Client: Which surface of the target does this nanobody cover? The target is a cytoplasmic protein from Enterobacterales.

Target sequence: MSYSCNIEQQVINWYQECWNKPIFPLFKRPVLTLDTSLSTGKYPWANEDAVEILEQFFDTFEVDRREFSFAKYWPNEETFIPINSLRSKQNKWRWVEPEPLTLKMLVESAKAGHWLYD

Starting nanobody: EVQVVESGGGLVQPGGSLRLSCAASGFPSGDRPDAFGWYRQAPGNQHERVAIILRTGFTLYPDSVKGRFTISRDNAKNTGYLQMNSLKSEDTAVYYCAAWRYRLGSTEYWGQGTQVTVSS

Modelled complex:
Amino acid sequence: MSYSCNIEQQVINWYQECWNKPIFPLFKRPVLTLDTSLSTGKYPWANEDAVEILEQFFDTFEVDRREFSFAKYWPNEETFIPINSLRSKQNKWRWVEPEPLTLKMLVESAKAGHWLYD
Amino acid sequence: EVQVVESGGGLVQPGGSLRLSCAASGFPSGDRPDAFGWYRQAPGNQHERVAIILRTGFTLYPDSVKGRFTISRDNAKNTGYLQMNSLKSEDTAVYYCAAWRYRLGSTEYWGQGTQVTVSS
């Protein structure tokens, strides 16, 4: 299997067209770099959106997931589903610092044909 | 129950064209596949994906077919298409359509395959 020799550009174009939507009243898209993180920084994705983005990435670029661990990059549960939970204060004490998942990591894994980071 | 059905295969001379269709049905009202893809397999070879198209219109092709094959989709009909031009004998294969849903994890649906034969 061989895609364009510029797989980096294809991954960036994919994210730009499919996910990097205009934000705020100026309707400007965030400027993308290889350091742009999906899990940390100014505009981290919520868990449900991140799952969709990563599944689409793996299938679109035919990247073998290997030992990919979603929880490494989105370790915190969304606490808004169990409204009747009496433990909301305890959930704040379980915060785990997410590891960044960057566009560079996606690009390098697409070049390799499999996930490179565990 | 989601189903995917291919059509449009057949016999064609080198340099000719064919258009394959991939009808996806059984999706809930107003819902549609997140992606369509076309794969092919010739005897003795592994499956090769020859095109993918996402709901947004983003497409990707391997170098072996780039410039000759064009994938498209009609979201109103939940149908994907593969226009195959400048066909070569090495394009002879069974062509399979796949459709994906990525919500709540990846789910893929495959068709039965349609034969494409490029021979003089």

Consultant: It covers a largely helical, acid-rich surface and the neighbouring N-terminal loop, using CDR2, CDR3 and part of its framework. All structures and binding outcomes here are computational estimates, and none has been measured. Numbering runs sequentially along each chain and follows no antibody scheme.

Client: Taking the start as the running best, what does L54K do in the binder's CDR2?

Consultant: The modelled interface deteriorates sharply. Binder L54 rests against target Q56, whereas the lysine mutant has no reliably predicted binding arrangement, so its contacts are unknown. Plausibly this spot suits a compact, nonpolar side chain better than a long, charged one.

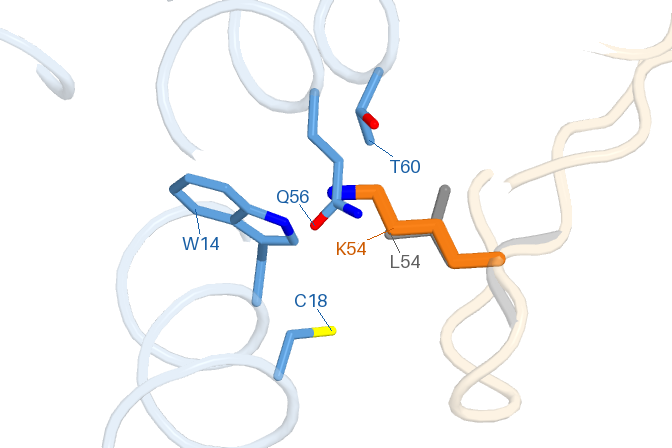
L54K is laid onto the earlier design's pose, with the old side chain gray, the new one orange and target W14, C18, Q56 and T60 blue. Throughout, dashed lines are the polar contacts of just the one model drawn; some don't hold up in repeat predictions, and the text doesn't count them.

Client: What about F58M, in the same loop?

Consultant: It causes a large deterioration in the modelled interface. The phenylalanine lies against target N13, W14, T60 and F61, and with methionine the binder cannot be placed with confidence. Methionine is also hydrophobic, which suggests that this partly aromatic patch needs the shape of a flat, rigid ring as well.

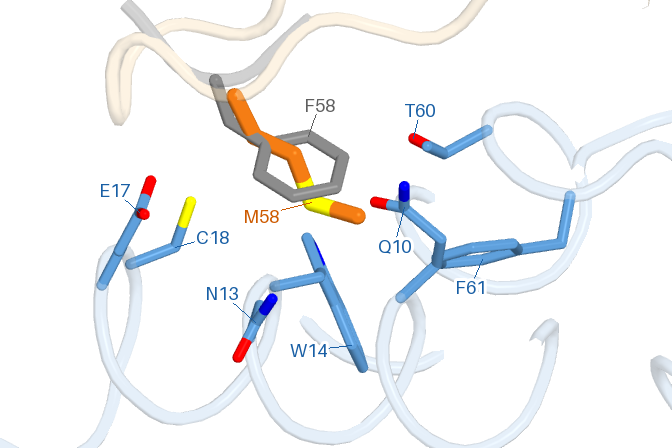
F58M is overlaid on the earlier pose, among target residues including N13, W14, T60 and F61.

Client: How does Y102N fare in CDR3?

Consultant: The modelled interface deteriorates greatly. Binder Y102 lies across target E55, Q56 and D59, while the mutant yields no dependable pose. Asparagine is polar but probably too small to cover that stretch of helix.

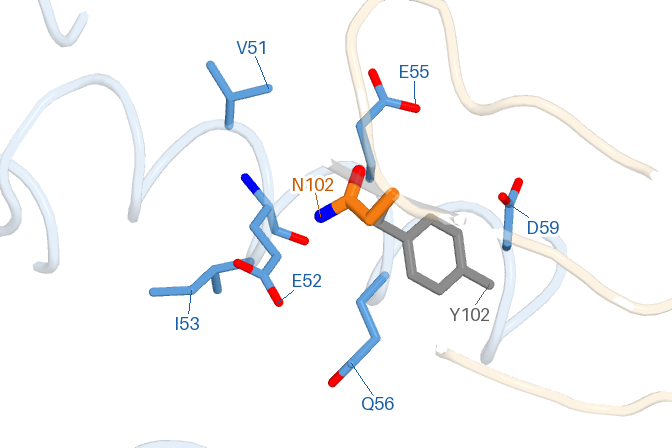
Y102N is set on the earlier pose beside target E52, E55, Q56 and D59.

Client: And Y102R?

Consultant: Here too the modelled interface deteriorates severely. Arginine could in principle pair with the target acids that tyrosine touches, yet no trustworthy pose emerges. Length and positive charge apparently cannot replace the ring.

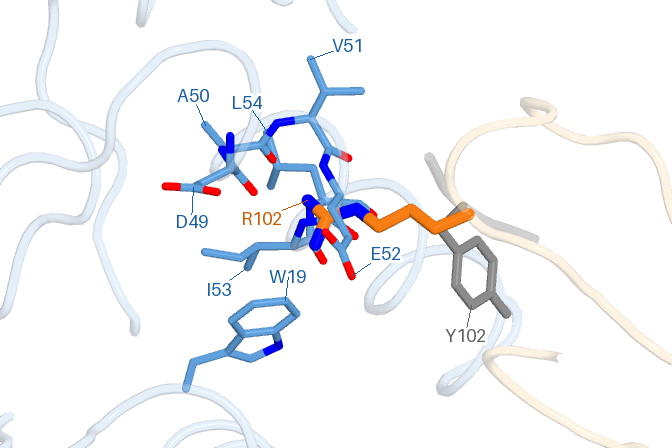
Y102R is superimposed on the earlier pose, with target residues including W19, D49, V51 and E52.

Client: What happens with D31F in CDR1?

Consultant: The modelled interface deteriorates by a wide margin. Binder D31 has no persistent target contact, and the mutant's placement is uncertain, so contacts do not explain this. An exposed aromatic group might disturb the loop.

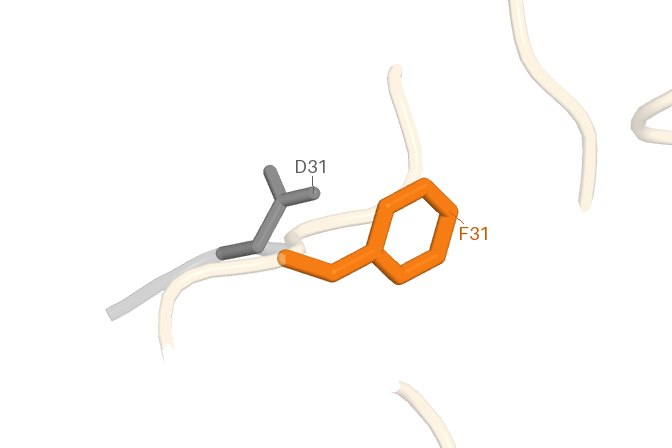
D31F is laid onto the earlier pose, with no target residue near enough to draw.

Client: And S29F, nearby in that loop?

Consultant: A steep deterioration of the modelled interface follows. Binder S29 also lacks a lasting partner on the target, and phenylalanine again leaves the pose unresolved. The contacts offer no reason, and the start remains the running best.

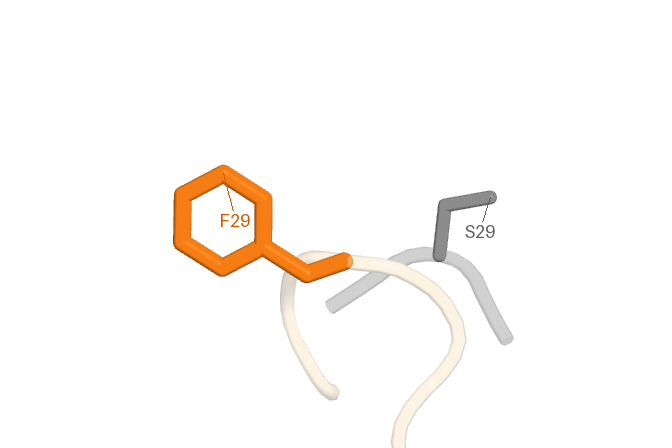
S29F is overlaid on the earlier pose, with no target residue in drawing range.

Client: What does S106K do in CDR3?

Consultant: The modelled interface improves, and this mutant becomes the running best. Serine touches target E55 and hydrogen-bonds to target D59. Lysine gives up the E55 contact but lies against D59 and forms a salt bridge with it, while binder Y102 gains a hydrogen bond to the same aspartate. Pairing a positive charge with this acid is the likely benefit.

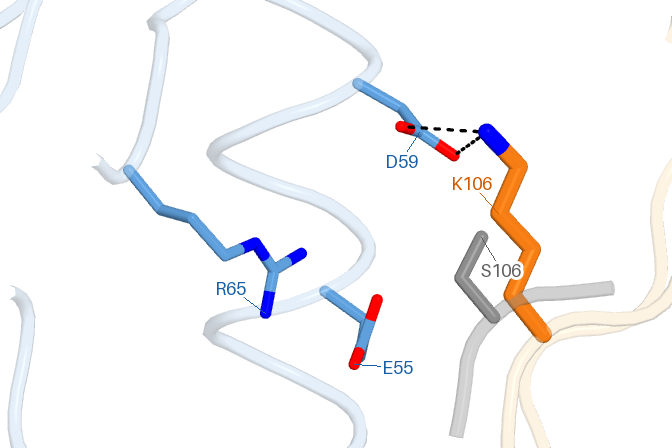
S106K is shown with target E55, D59 and R65.

Client: With S106K carried forward, what about R32P in CDR1?

Consultant: The modelled interface is essentially unchanged. Neither arginine nor proline engages the target consistently, so the lost charge and stiffer backbone seem to matter little. The mutation is not kept.

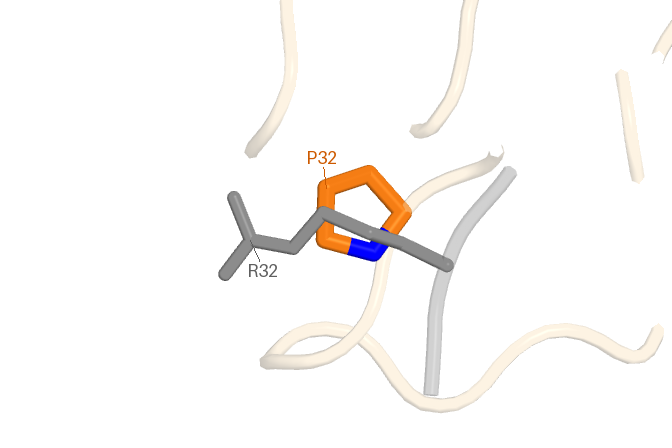
R32P is shown with no target residue close enough to include.

Client: How does T56D fare in CDR2?

Consultant: The modelled interface deteriorates heavily. Binder T56 sits against target C18, and the aspartate mutant has no reliable pose. Aspartate lacks threonine's methyl group and would bring a negative charge near target E17, either of which could be responsible.

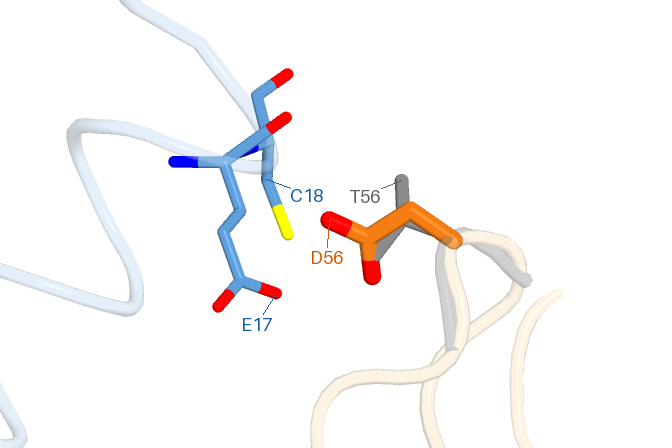
T56D is placed on the earlier pose beside target E17 and C18.

Client: What about W100T in CDR3?

Consultant: The modelled interface improves greatly, making S106K+W100T the running best. Tryptophan and threonine both merely graze target D59, and the gains appear further along the loop. Binder R103 now lies against target E48 and E52 and forms a salt bridge with target D49, although binder D63 stops packing against target S4. My inference is that removing the bulky indole lets CDR3 settle with its arginine against these acids.

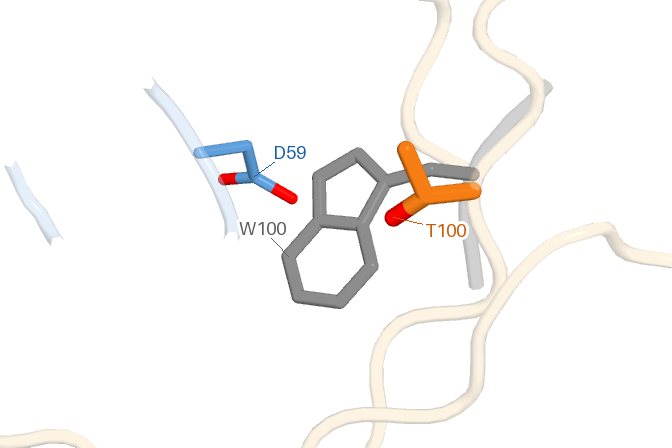
W100T is shown next to target D59.

Client: On that background, what does P33V do in CDR1?

Consultant: The modelled interface stays about level, so the mutation is left out. Neither proline nor valine holds a contact with the target. Binder framework residues E48 and P62 lose touch with target M1, apparently at little cost.

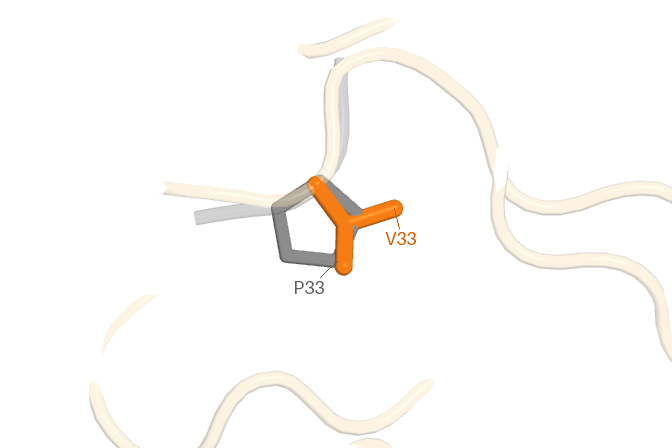
P33V is shown without target residues, none being close enough.

Client: And F58H in CDR2?

Consultant: The modelled interface deteriorates. Histidine keeps the contacts with target N13 and W14 and adds a hydrogen bond to target E17, but loses those with target T60 and F61. Binder P62 also parts from target M1. Taken with F58M, this suggests that the position needs both a ring and a broad hydrophobic face.

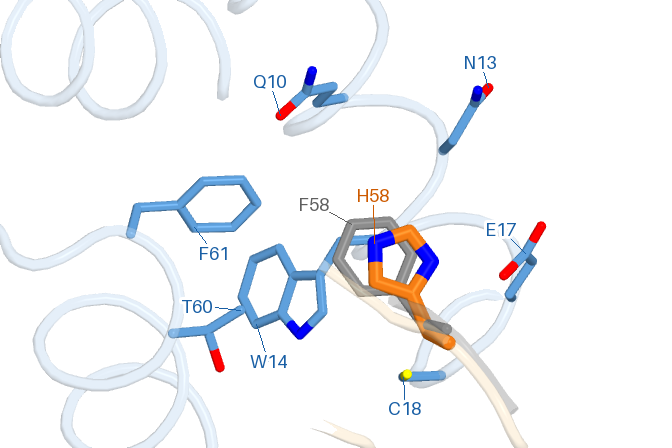
F58H is shown among target N13, W14, E17, T60 and F61.

Client: What comes of G105R in CDR3?

Consultant: There is no appreciable change in the modelled interface. Glycine only brushes target V51 and E55, and arginine only brushes E55, forming no salt bridge. Binder E48 loses its contact with target M1. A positive charge seems to add little without a firm partner, and glycine stays.

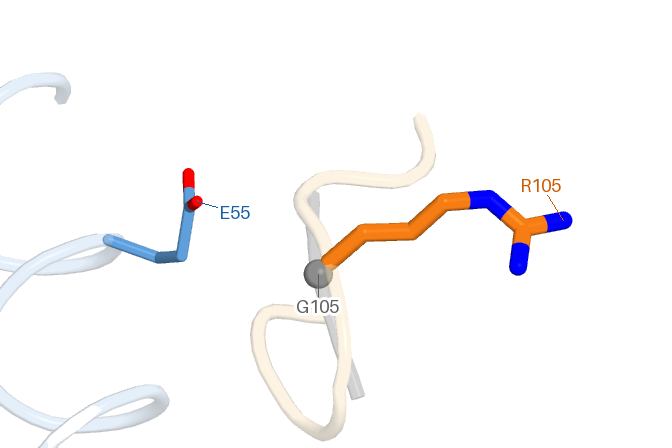
G105R is shown beside target E55.

Client: And G105A?

Consultant: The modelled interface again holds steady. Alanine keeps glycine's glancing contact with target E55 but not the one with V51. The position appears to tolerate both small and large side chains, and the running best is unchanged.

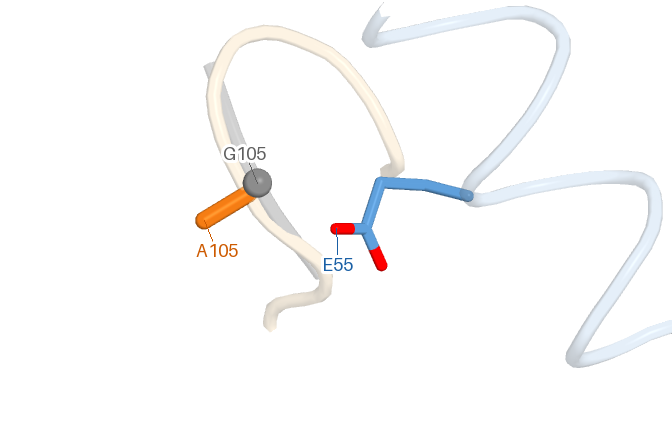
G105A is shown with target E55.

Client: What does Y102Q do in that loop?

Consultant: It makes the modelled interface deteriorate. In the running best, tyrosine covers target E55, Q56 and D59 and hydrogen-bonds to D59, whereas glutamine scarcely reaches them. Binder E48 and R49 lose their packing against target M1 and T60, respectively. Binder D34 is no longer close to the like-charged target E52, but any relief seems too small to offset the missing ring.

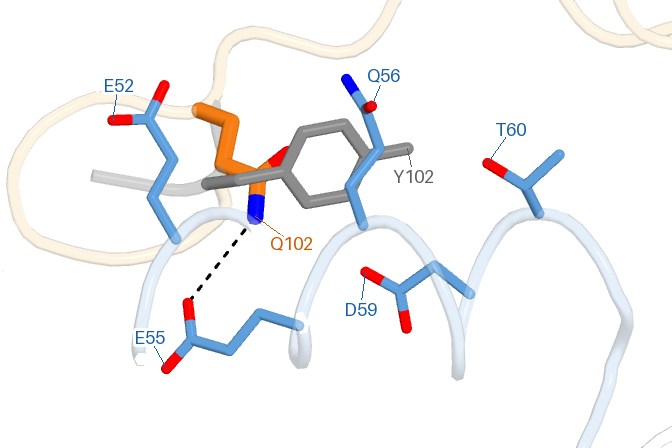
Y102Q is shown with target E52, E55, Q56, D59 and T60.

Client: How about P28T in CDR1?

Consultant: The modelled interface is much the same, and the mutation is not adopted. Neither side chain has a stable target contact. Binder R103 stops resting against target E48 but keeps its salt bridges, which may be the more important part of its role.

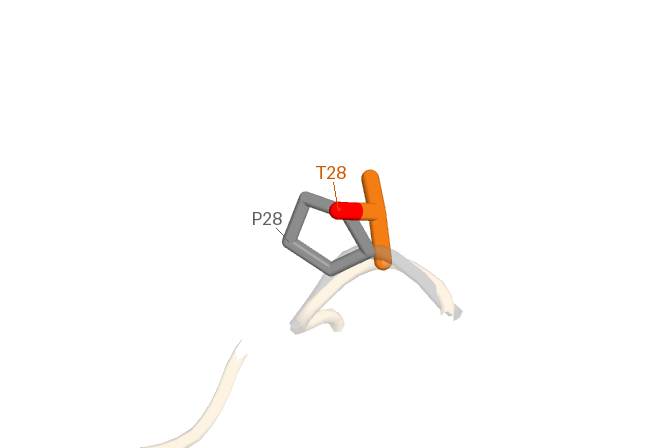
P28T is shown with no target residue near enough to appear.

Client: And Y102D in CDR3?

Consultant: The modelled interface deteriorates drastically. Aspartate keeps none of tyrosine's contacts with target E55, Q56 and D59. Binder R49 and R103 also lose packing against target T60 and E48, respectively, while binder D34 is no longer near target E52. Every replacement tried here lacks the aromatic ring, the likely shared problem, and aspartate probably adds repulsion from the acidic helix.

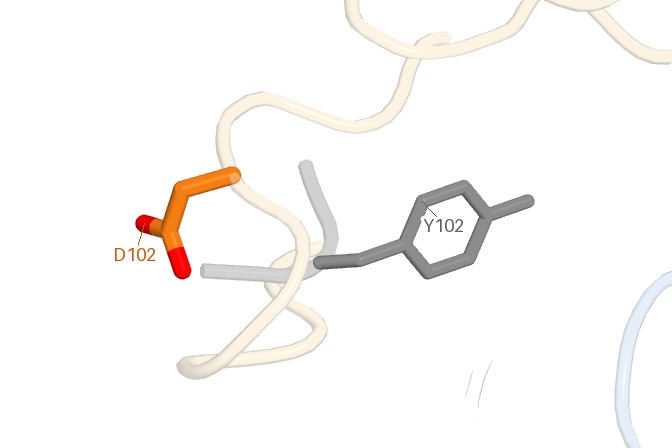
Y102D is shown with the old binder laid onto the new pose and no target residue close enough to draw.

Client: Which design ranks highest overall?

Consultant: S106K+W100T, whose modelled interface is greatly improved over the start and is predicted with confidence.

Its sequence: EVQVVESGGGLVQPGGSLRLSCAASGFPSGDRPDAFGWYRQAPGNQHERVAIILRTGFTLYPDSVKGRFTISRDNAKNTGYLQMNSLKSEDTAVYYCAATRYRLGKTEYWGQGTQVTVSS

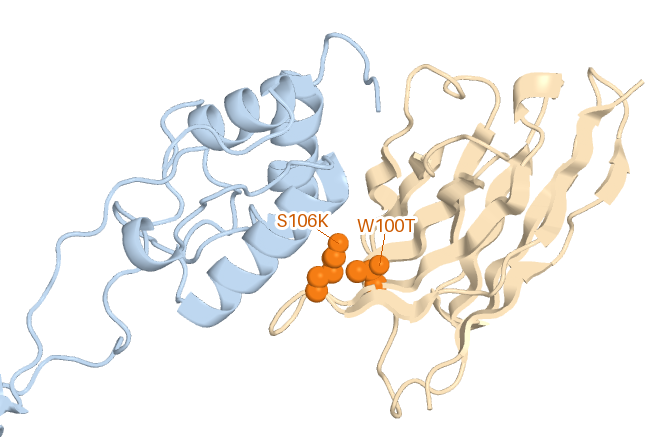
The whole S106K+W100T complex is shown with the target pale blue, the binder pale orange and the side chains that differ from the start as orange spheres.

Client: So what does this target want from a binder?

Consultant: The predictions favor aromatic side chains at binder positions 58 and 102: phenylalanine against target N13, W14, T60 and F61, and tyrosine along target E55, Q56 and D59. They also favor keeping the uncharged binder residues L54 and T56, against target Q56 and C18. Binder R49, L60, P62 and D63 hold the target's N-terminal region, with R49 also bridging to target E62, though no mutant tests these positions.

Positive charge is favored where it meets a specific acid, as binder K106 does with target D59 and binder R103 with target D49 and E52. Threonine is preferred to tryptophan at binder position 100, probably because it helps R103 reach its partners.

In the binder, the predictions argue against replacing F58 or Y102, putting lysine at 54 or aspartate at 56, and introducing phenylalanine at 29 or 31, even though those CDR1 positions make no lasting target contact. The mutations tried at 28, 32, 33 and 105 are tolerated but bring no predicted gain in binding.